Client: The target is an RNase H-like domain-containing protein, of reverse transcriptase/retrotransposon origin, from Rhizoctonia solani. The site spans a helical face and neighbouring strands.

The target sequence, possibly a single domain, is: MDQKKIEAVTSWPTPKTVKQVQAFLGFVNYLRRFIPNFSSVARPLHNLTRKETTWSWGNLEEAAFQELKVLVTKLPVLIHSNPGLPYYLETDASGVAMGAILSQQGSDNQLHPIAYMSKLFSGAEGNYNTHNKELLAIIKALEEWRIFLEATDKPSRCLQTTAT

The starting nanobody, numbered sequentially, is: EVQLVESGGGLVQPGGSLRLSCTASGMTFSDYLMGWYRQAPGNQRELAATIHSSGILIYADSVKGRFTISRDKNTVYLQMNSLKPEDTAVYYCHLFEYSGDEPPRDYWGQGTQVTVSS

Backbone model:
Amino acid sequence: MDQKKIEAVTSWPTPKTVKQVQAFLGFVNYLRRFIPNFSSVARPLHNLTRKETTWSWGNLEEAAFQELKVLVTKLPVLIHSNPGLPYYLETDASGVAMGAILSQQGSDNQLHPIAYMSKLFSGAEGNYNTHNKELLAIIKALEEWRIFLEATDKPSRCLQTTAT
Amino acid sequence: EVQLVESGGGLVQPGGSLRLSCTASGMTFSDYLMGWYRQAPGNQRELAATIHSSGILIYADSVKGRFTISRDKNTVYLQMNSLKPEDTAVYYCHLFEYSGDEPPRDYWGQGTQVTVSS
Repeated sequence: MDQKKIEAVTSWPTPKTVKQVQAFLGFVNYLRRFIPNFSSVARPLHNLTRKETTWSWGNLEEAAFQELKVLVTKLPVLIHSNPGLPYYLETDASGVAMGAILSQQGSDNQLHPIAYMSKLFSGAEGNYNTHNKELLAIIKALEEWRIFLEATDKPSRCLQTTAT
Repeated sequence: EVQLVESGGGLVQPGGSLRLSCTASGMTFSDYLMGWYRQAPGNQRELAATIHSSGILIYADSVKGRFTISRDKNTVYLQMNSLKPEDTAVYYCHLFEYSGDEPPRDYWGQGTQVTVSS
């Protein structure tokens, strides 16, 4: 991760307008694949950018802004992918969103993340039962990381966690 | 209407092998997961192995290196080697069809018993 980009986020002034919020979100979106639960954490700021929302910067917005800045400083060390090794896929689904981690086993025999993702379930998907949301999380992760998963000649492993 | 026809279960000694098969008819969506879940007595049904329509193979960590899933047209096979008593369960063929535009379709076979005992 580029240290100058991390410093730009941590020193970012508190937004005072919708356009300034959009600028911040646009910049940190570059880093979203490294931030677990990005969509949930960023929601109060995304809500300010909605067309019908009156500008209001309160405790929820300030907490979200500061939490994103903190998460940028805690970005995990990610490894480059090695298509000669199996991938491990971890997925999780909740009532509103899915998350996933793509990993490979390192020389220390530990799993090391290559990438993270999260997505909100779209309208009708939010109403699916728990089982369908867990399976949908798998499908969405396979779509996101298809380039990695199709490039290997090794079968992938799924370490599916309990849905909430 | 989708139909799933399973076969191949039975009784085997530890270290033995079995091969399950499941044939689907009536599939309508091009995106799917097809494979096997298993349920031991007193436990929740859990994924063992599944194939995505793209050909990507997915295994639960608990069957790592011992089970091999494969597909020939609309039939999936689960080759189970080095079987252990903890693999004893009812194995269900499972099909999950997804289009994005319609509710997903979720189908289960009747189940086939696999028993691994000394």

Consultant: Every structure and outcome here is a computed prediction, with no lab measurement behind it. We compare each candidate with the template, meaning the best design so far.

Client: Take phenylalanine 96 to serine and tyrosine 98 to lysine, in CDR3. Phe96 rests on target Asn132, Leu135 and Ile139; Tyr98 touches target Leu136 and Ile139 and hydrogen-bonds to Glu125. Would these swaps raise or lower predicted binding?

Consultant: Lower it, most likely. Ser96 keeps only Leu135, Lys98 only Ile139, and the binder shifts. Losing both rings probably leaves this hydrophobic helix poorly covered.

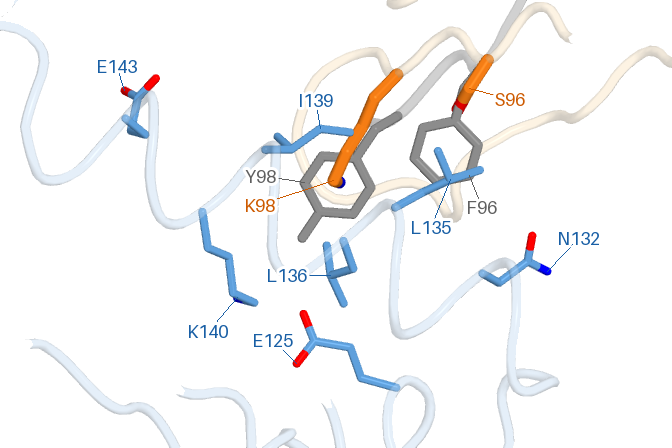
Swaps at 96 and 98 near target Glu125, Leu135 and Ile139, with old side chains gray, new ones orange and target residues blue. Dashes in these pictures mark polar contacts in a single prediction; the text follows the consensus of the predictions, so the two can differ.

Client: Leu33 contacts target Ile139, and His52 target Leu142. In which direction do leucine 33 to tyrosine and histidine 52 to arginine push predicted binding?

Consultant: Sharply downward, in the prediction. No reliable docking emerges. Added bulk and charge may suit this greasy patch badly, but neither swap can be singled out.

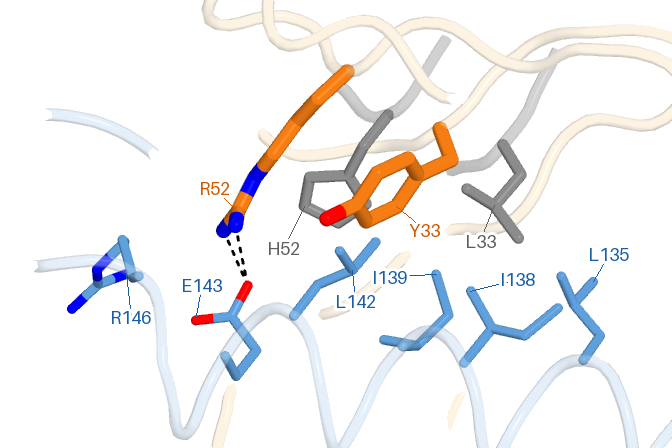
Tyrosine 33 and arginine 52 with target Ile139 and Leu142.

Client: Consider histidine 52 to methionine, by target Leu142, with leucine 57 to glutamine. Leu57 touches target Pro155 and forms a backbone hydrogen bond with Ser156. Is this candidate better, worse or the same?

Consultant: Predicted worse. Met52 still meets Leu142, and Gln57 retains the backbone bond but leaves Pro155. That lost packing, or methionine's flexibility, could be responsible.

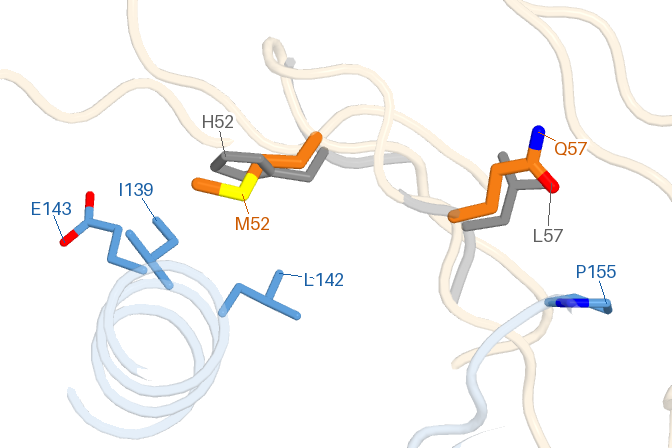
Methionine 52 and glutamine 57 with target Leu142 and Pro155.

Client: Tyr59 lies against target Pro155 and makes backbone bonds to Ser156 and Cys158; Asp106 hydrogen-bonds to target His131. With tyrosine 59 to tryptophan and aspartate 106 to serine, is the binder expected to hold more tightly?

Consultant: Seemingly not; its modelled grip stays similar. Trp59 leans on target Arg157 instead, and Ser106 has no lasting contact. The old bonds appear dispensable, unless the new packing compensates.

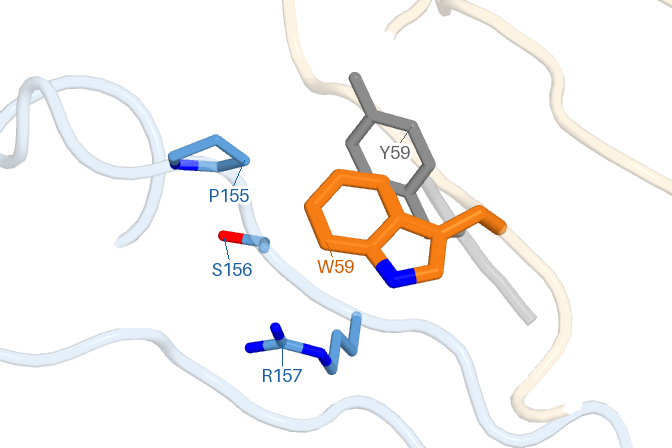
Tryptophan 59 with target Pro155, Ser156 and Arg157.

Client: Now leucine 57 to isoleucine, by target Pro155 and Ser156, and proline 104 to threonine, where proline sits against target Tyr128 and Asn132. Is the candidate predicted to be stronger or weaker?

Consultant: Neither; predicted binding is comparable. Ile57 preserves leucine's contacts, while Thr104 touches Tyr128 and hydrogen-bonds to Asn132. Similar sizes probably allow a similar fit. The starting design remains the template.

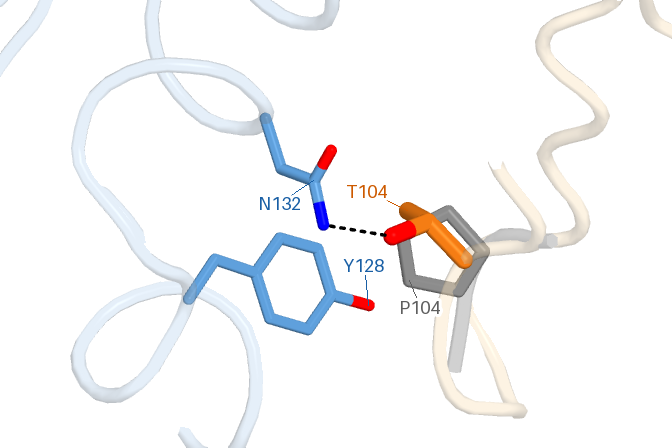
Threonine 104 with target Tyr128 and Asn132.

Client: Asp31 sits near the like-charged target Glu143, and Phe96 covers target Asn132, Leu135 and Ile139. Would aspartate 31 to asparagine and phenylalanine 96 to tryptophan raise or lower predicted binding?

Consultant: Raise it, most likely, so this candidate becomes the template. Trp96 keeps those contacts, adds target Leu136 and hydrogen-bonds to Asn132. Neutral Asn31 just grazes Ile139. Broader ring coverage and relief from repulsion may both contribute.

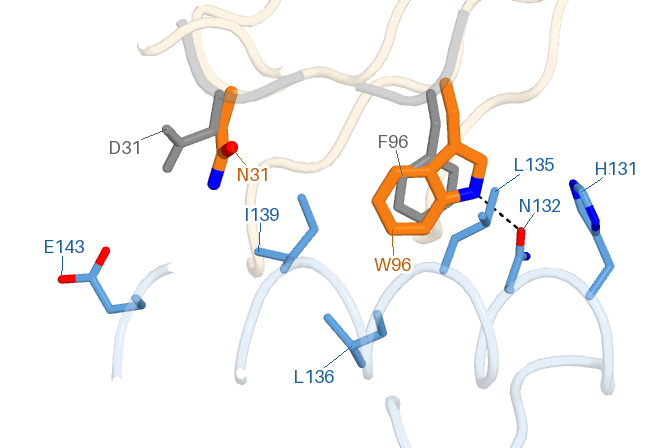
Asparagine 31 and tryptophan 96 with target Asn132, Leu136 and Glu143.

Client: Here Leu57 has its backbone bond to target Ser156, and Tyr98 rests on target Leu136 and Ile139. Which way do leucine 57 to isoleucine and tyrosine 98 to leucine push computed binding?

Consultant: Steeply downward, by the prediction, with no dependable pose. Isoleucine 57 was tolerated in another pairing, so suspicion falls on losing tyrosine's ring and hydroxyl.

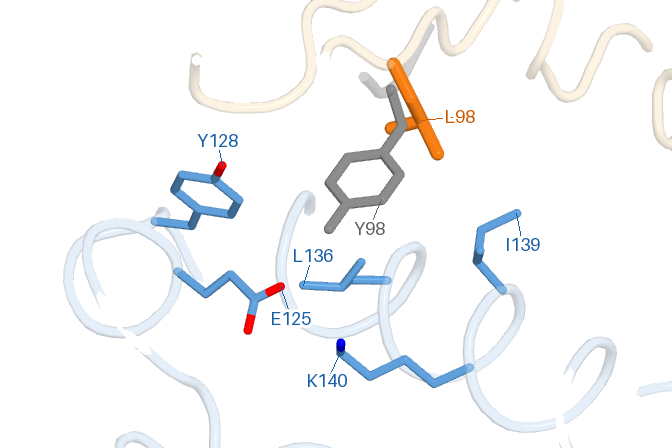
Leucine 98, overlaid on the earlier pose, with target Glu125, Leu136 and Ile139.

Client: Next, leucine 57 to alanine, at that Ser156 bond, and isoleucine 58 to leucine, where isoleucine touches target Cys158. Better, worse or the same?

Consultant: Predicted better, and both swaps carry forward. Ala57 only brushes target Pro155, Leu58 reaches target Leu142, and binder Leu33 gains target Ile138. The binder may settle more snugly against the helix.

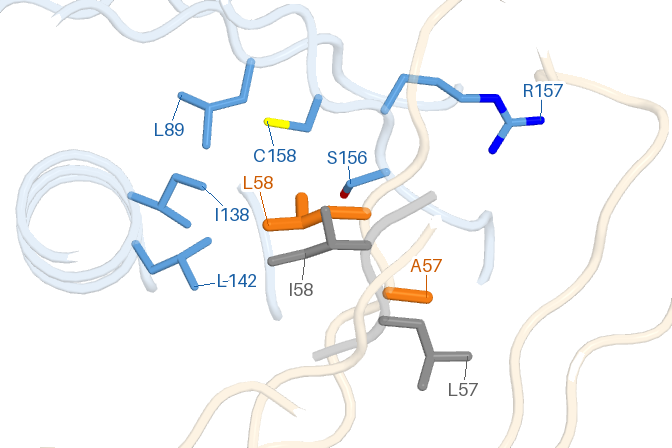
Alanine 57 and leucine 58 with target Leu142, Ser156 and Cys158.

Client: Leu33 now contacts target Leu135, Ile138 and Ile139, while Glu102 skims target Tyr128. Are leucine 33 to glutamine and glutamate 102 to tyrosine expected to tighten the hold?

Consultant: Seemingly not; the modelled grip loosens greatly, leaving no trustworthy pose. A polar amide among three hydrophobic side chains is a plausible cause, though Tyr102 may contribute.

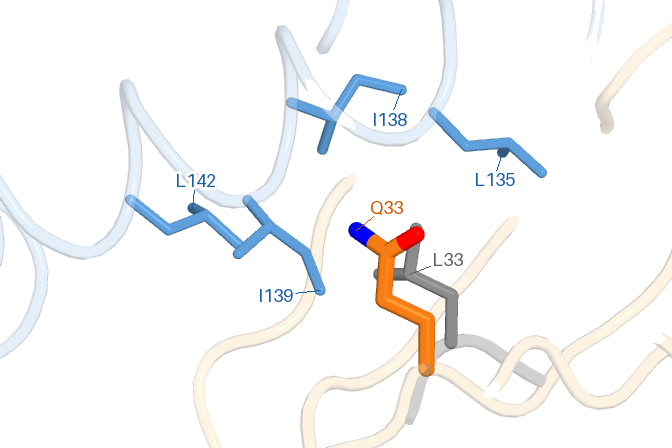
Glutamine 33 with target Leu135, Ile138 and Ile139.

Client: And leucine 33 to isoleucine, on that same trio, plus leucine 58 to phenylalanine, by target Leu142? Is that candidate predicted to be stronger or weaker?

Consultant: Weaker, in the prediction. Ile33 keeps the trio, and Phe58 spreads across target Leu89, Ile138, Leu142 and Leu159. The contacts don't explain the decline; touching more need not mean fitting better.

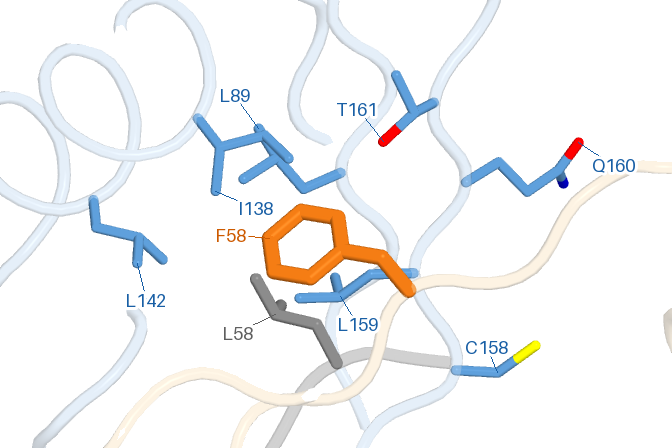
Phenylalanine 58 with target Leu89, Ile138, Leu142 and Leu159.

Client: Take leucine 33 to phenylalanine at the trio, leucine 58 to isoleucine at target Leu142, and proline 104 to tyrosine at target Tyr128 and Asn132. Would they raise or lower predicted binding?

Consultant: Lower it, most likely. Phe33 retains the trio, Ile58 trades Leu142 for Ile138, and Tyr104 adds hydrogen bonds to both its partners. But the binder moves, and target His131 bonds to binder Tyr37 instead of Asp106. The larger rings may force that rearrangement.

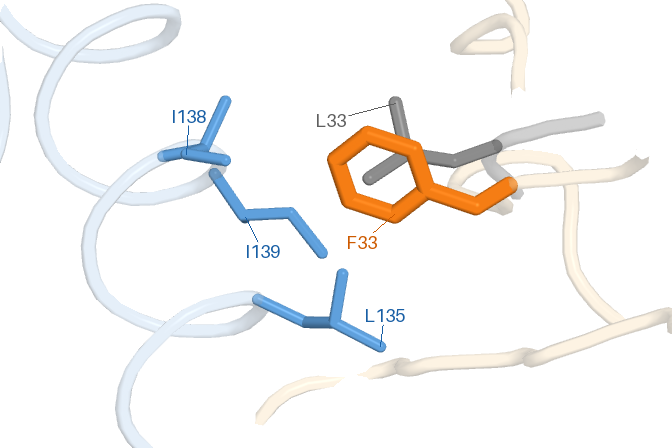
Phenylalanine 33 with target Leu135, Ile138 and Ile139.

Client: Phe29 has no stable target contact, Tyr59 lightly touches target Pro155 and Arg157 through Leu159, and Asp106 bonds to target His131. Which way do phenylalanine 29 to tyrosine, tyrosine 59 to alanine and aspartate 106 to glutamate push modelled binding?

Consultant: Upward, in the prediction, giving a new template. Tyr29 stays off the target and Ala59 grazes Arg157 and Cys158. Glu106 both bonds to and lies against His131, and binder Tyr98 gains target Tyr128. Glutamate's reach may help, though the three swaps share the credit.

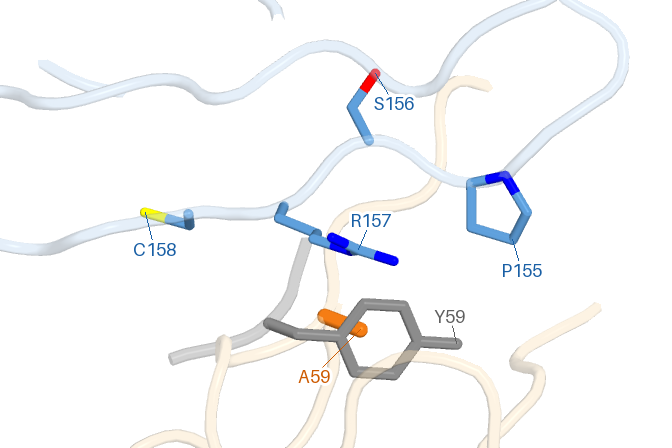
Alanine 59 with target Arg157 and Cys158.

Client: Trp96 bonds to target Asn132 and covers Leu135 and Leu136; Tyr98 bonds to target Glu125 and touches Tyr128 and Leu136. With tryptophan 96 to tyrosine and tyrosine 98 to lysine, is the candidate better, worse or the same?

Consultant: Predicted worse. Tyr96 bonds to Asn132's backbone and exchanges Leu136 for Ile139. Lys98 keeps only Leu136, forming no salt bridge with Glu125. Opposite charge apparently cannot replace a well-placed ring.

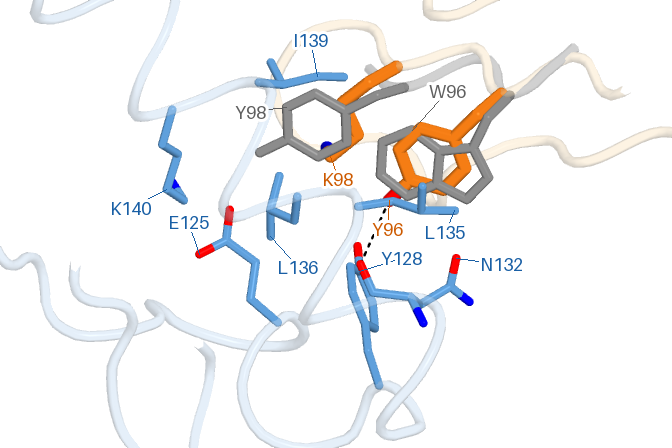
Tyrosine 96 and lysine 98 with target Glu125, Asn132 and Leu136.

Client: Tyr32 brushes target Ile139, and Pro104 rests on target Tyr128 and Asn132. Are tyrosine 32 to leucine and proline 104 to glutamine expected to make it hold more tightly?

Consultant: Seemingly not; the modelled grip is much looser. Neither new residue keeps steady contact, and the binder shifts, pulling its Leu58 off target Leu142. Proline may brace CDR3, and Tyr32 may support CDR1.

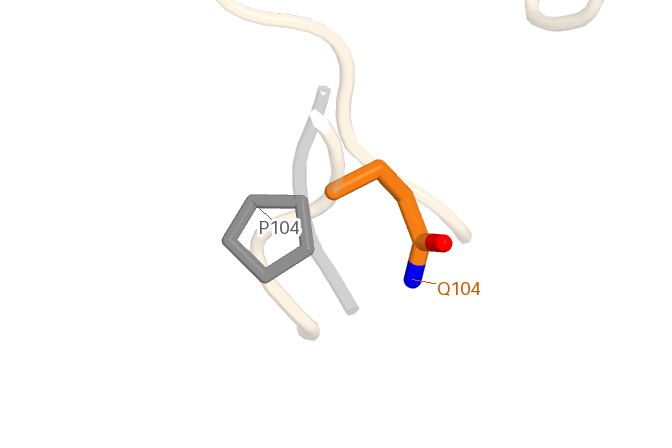
Glutamine 104, with the old binder overlaid on the new pose.

Client: What about proline 104 to valine, at target Tyr128 and Asn132, and glutamate 106 to threonine, at target His131? Is this candidate predicted to be stronger or weaker?

Consultant: Much weaker, by the prediction, with no credible pose. Altering both neighbouring anchors may unseat the loop, although threonine 104 and serine 106 were each tolerated in earlier pairings.

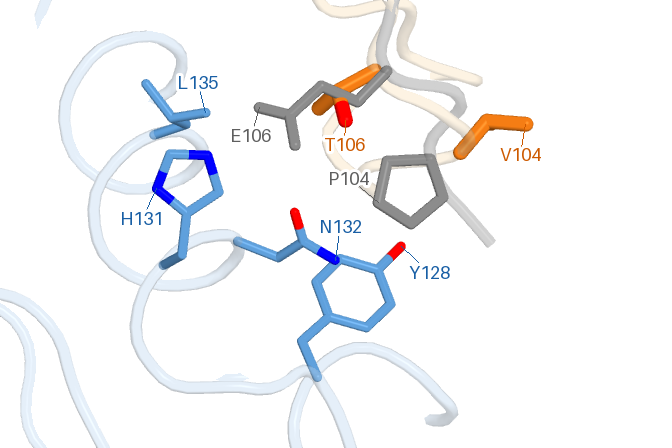
Valine 104 and threonine 106, overlaid on the earlier pose, with target Tyr128, His131 and Asn132.

Client: Which design comes out best, and what does this target want?

Consultant: The one carrying Tyr29, Asn31, Ala57, Leu58, Ala59, Trp96 and Glu106. Its predicted binding is far better than the start's, with moderate confidence in the interface.

Its sequence is: EVQLVESGGGLVQPGGSLRLSCTASGMTYSNYLMGWYRQAPGNQRELAATIHSSGIALAADSVKGRFTISRDKNTVYLQMNSLKPEDTAVYYCHLWEYSGDEPPREYWGQGTQVTVSS

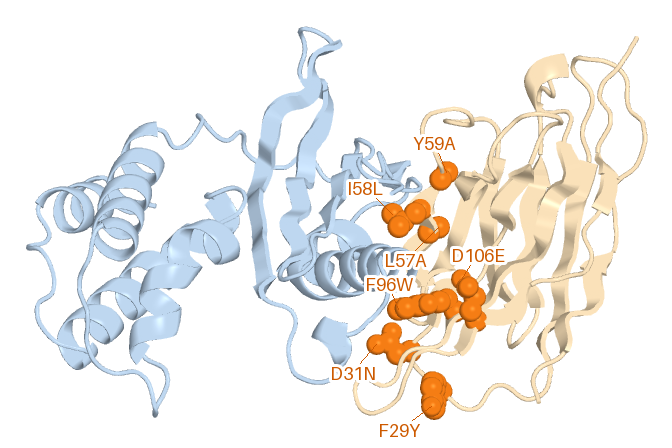
The whole final complex, target pale blue and binder pale orange, with side chains that differ from the start as orange spheres.

Consultant: The predictions favor aromatics with hydrogen-bonding groups in CDR3: Trp96 on target Asn132, Leu135 and Leu136, and Tyr98 reaching target Glu125 and Tyr128. Beside them, compact Pro104 suits target Tyr128 and Asn132, and Glu106 suits target His131.

For the hydrophobic patch, they favor medium-sized aliphatic side chains: Leu33 on target Ile138 and Ile139, Leu58 on target Leu89 and Leu142, and Ile56 on target Leu149, with His52 retained against Leu142. Binder positions 57 and 59 can be small, and a neutral 31 avoids repelling target Glu143.

They argue against losing the rings at 96 and 98, putting polar groups at 33, or adding bulk at 33 and 58. Since the swaps come in groups, each single-position preference remains an inference.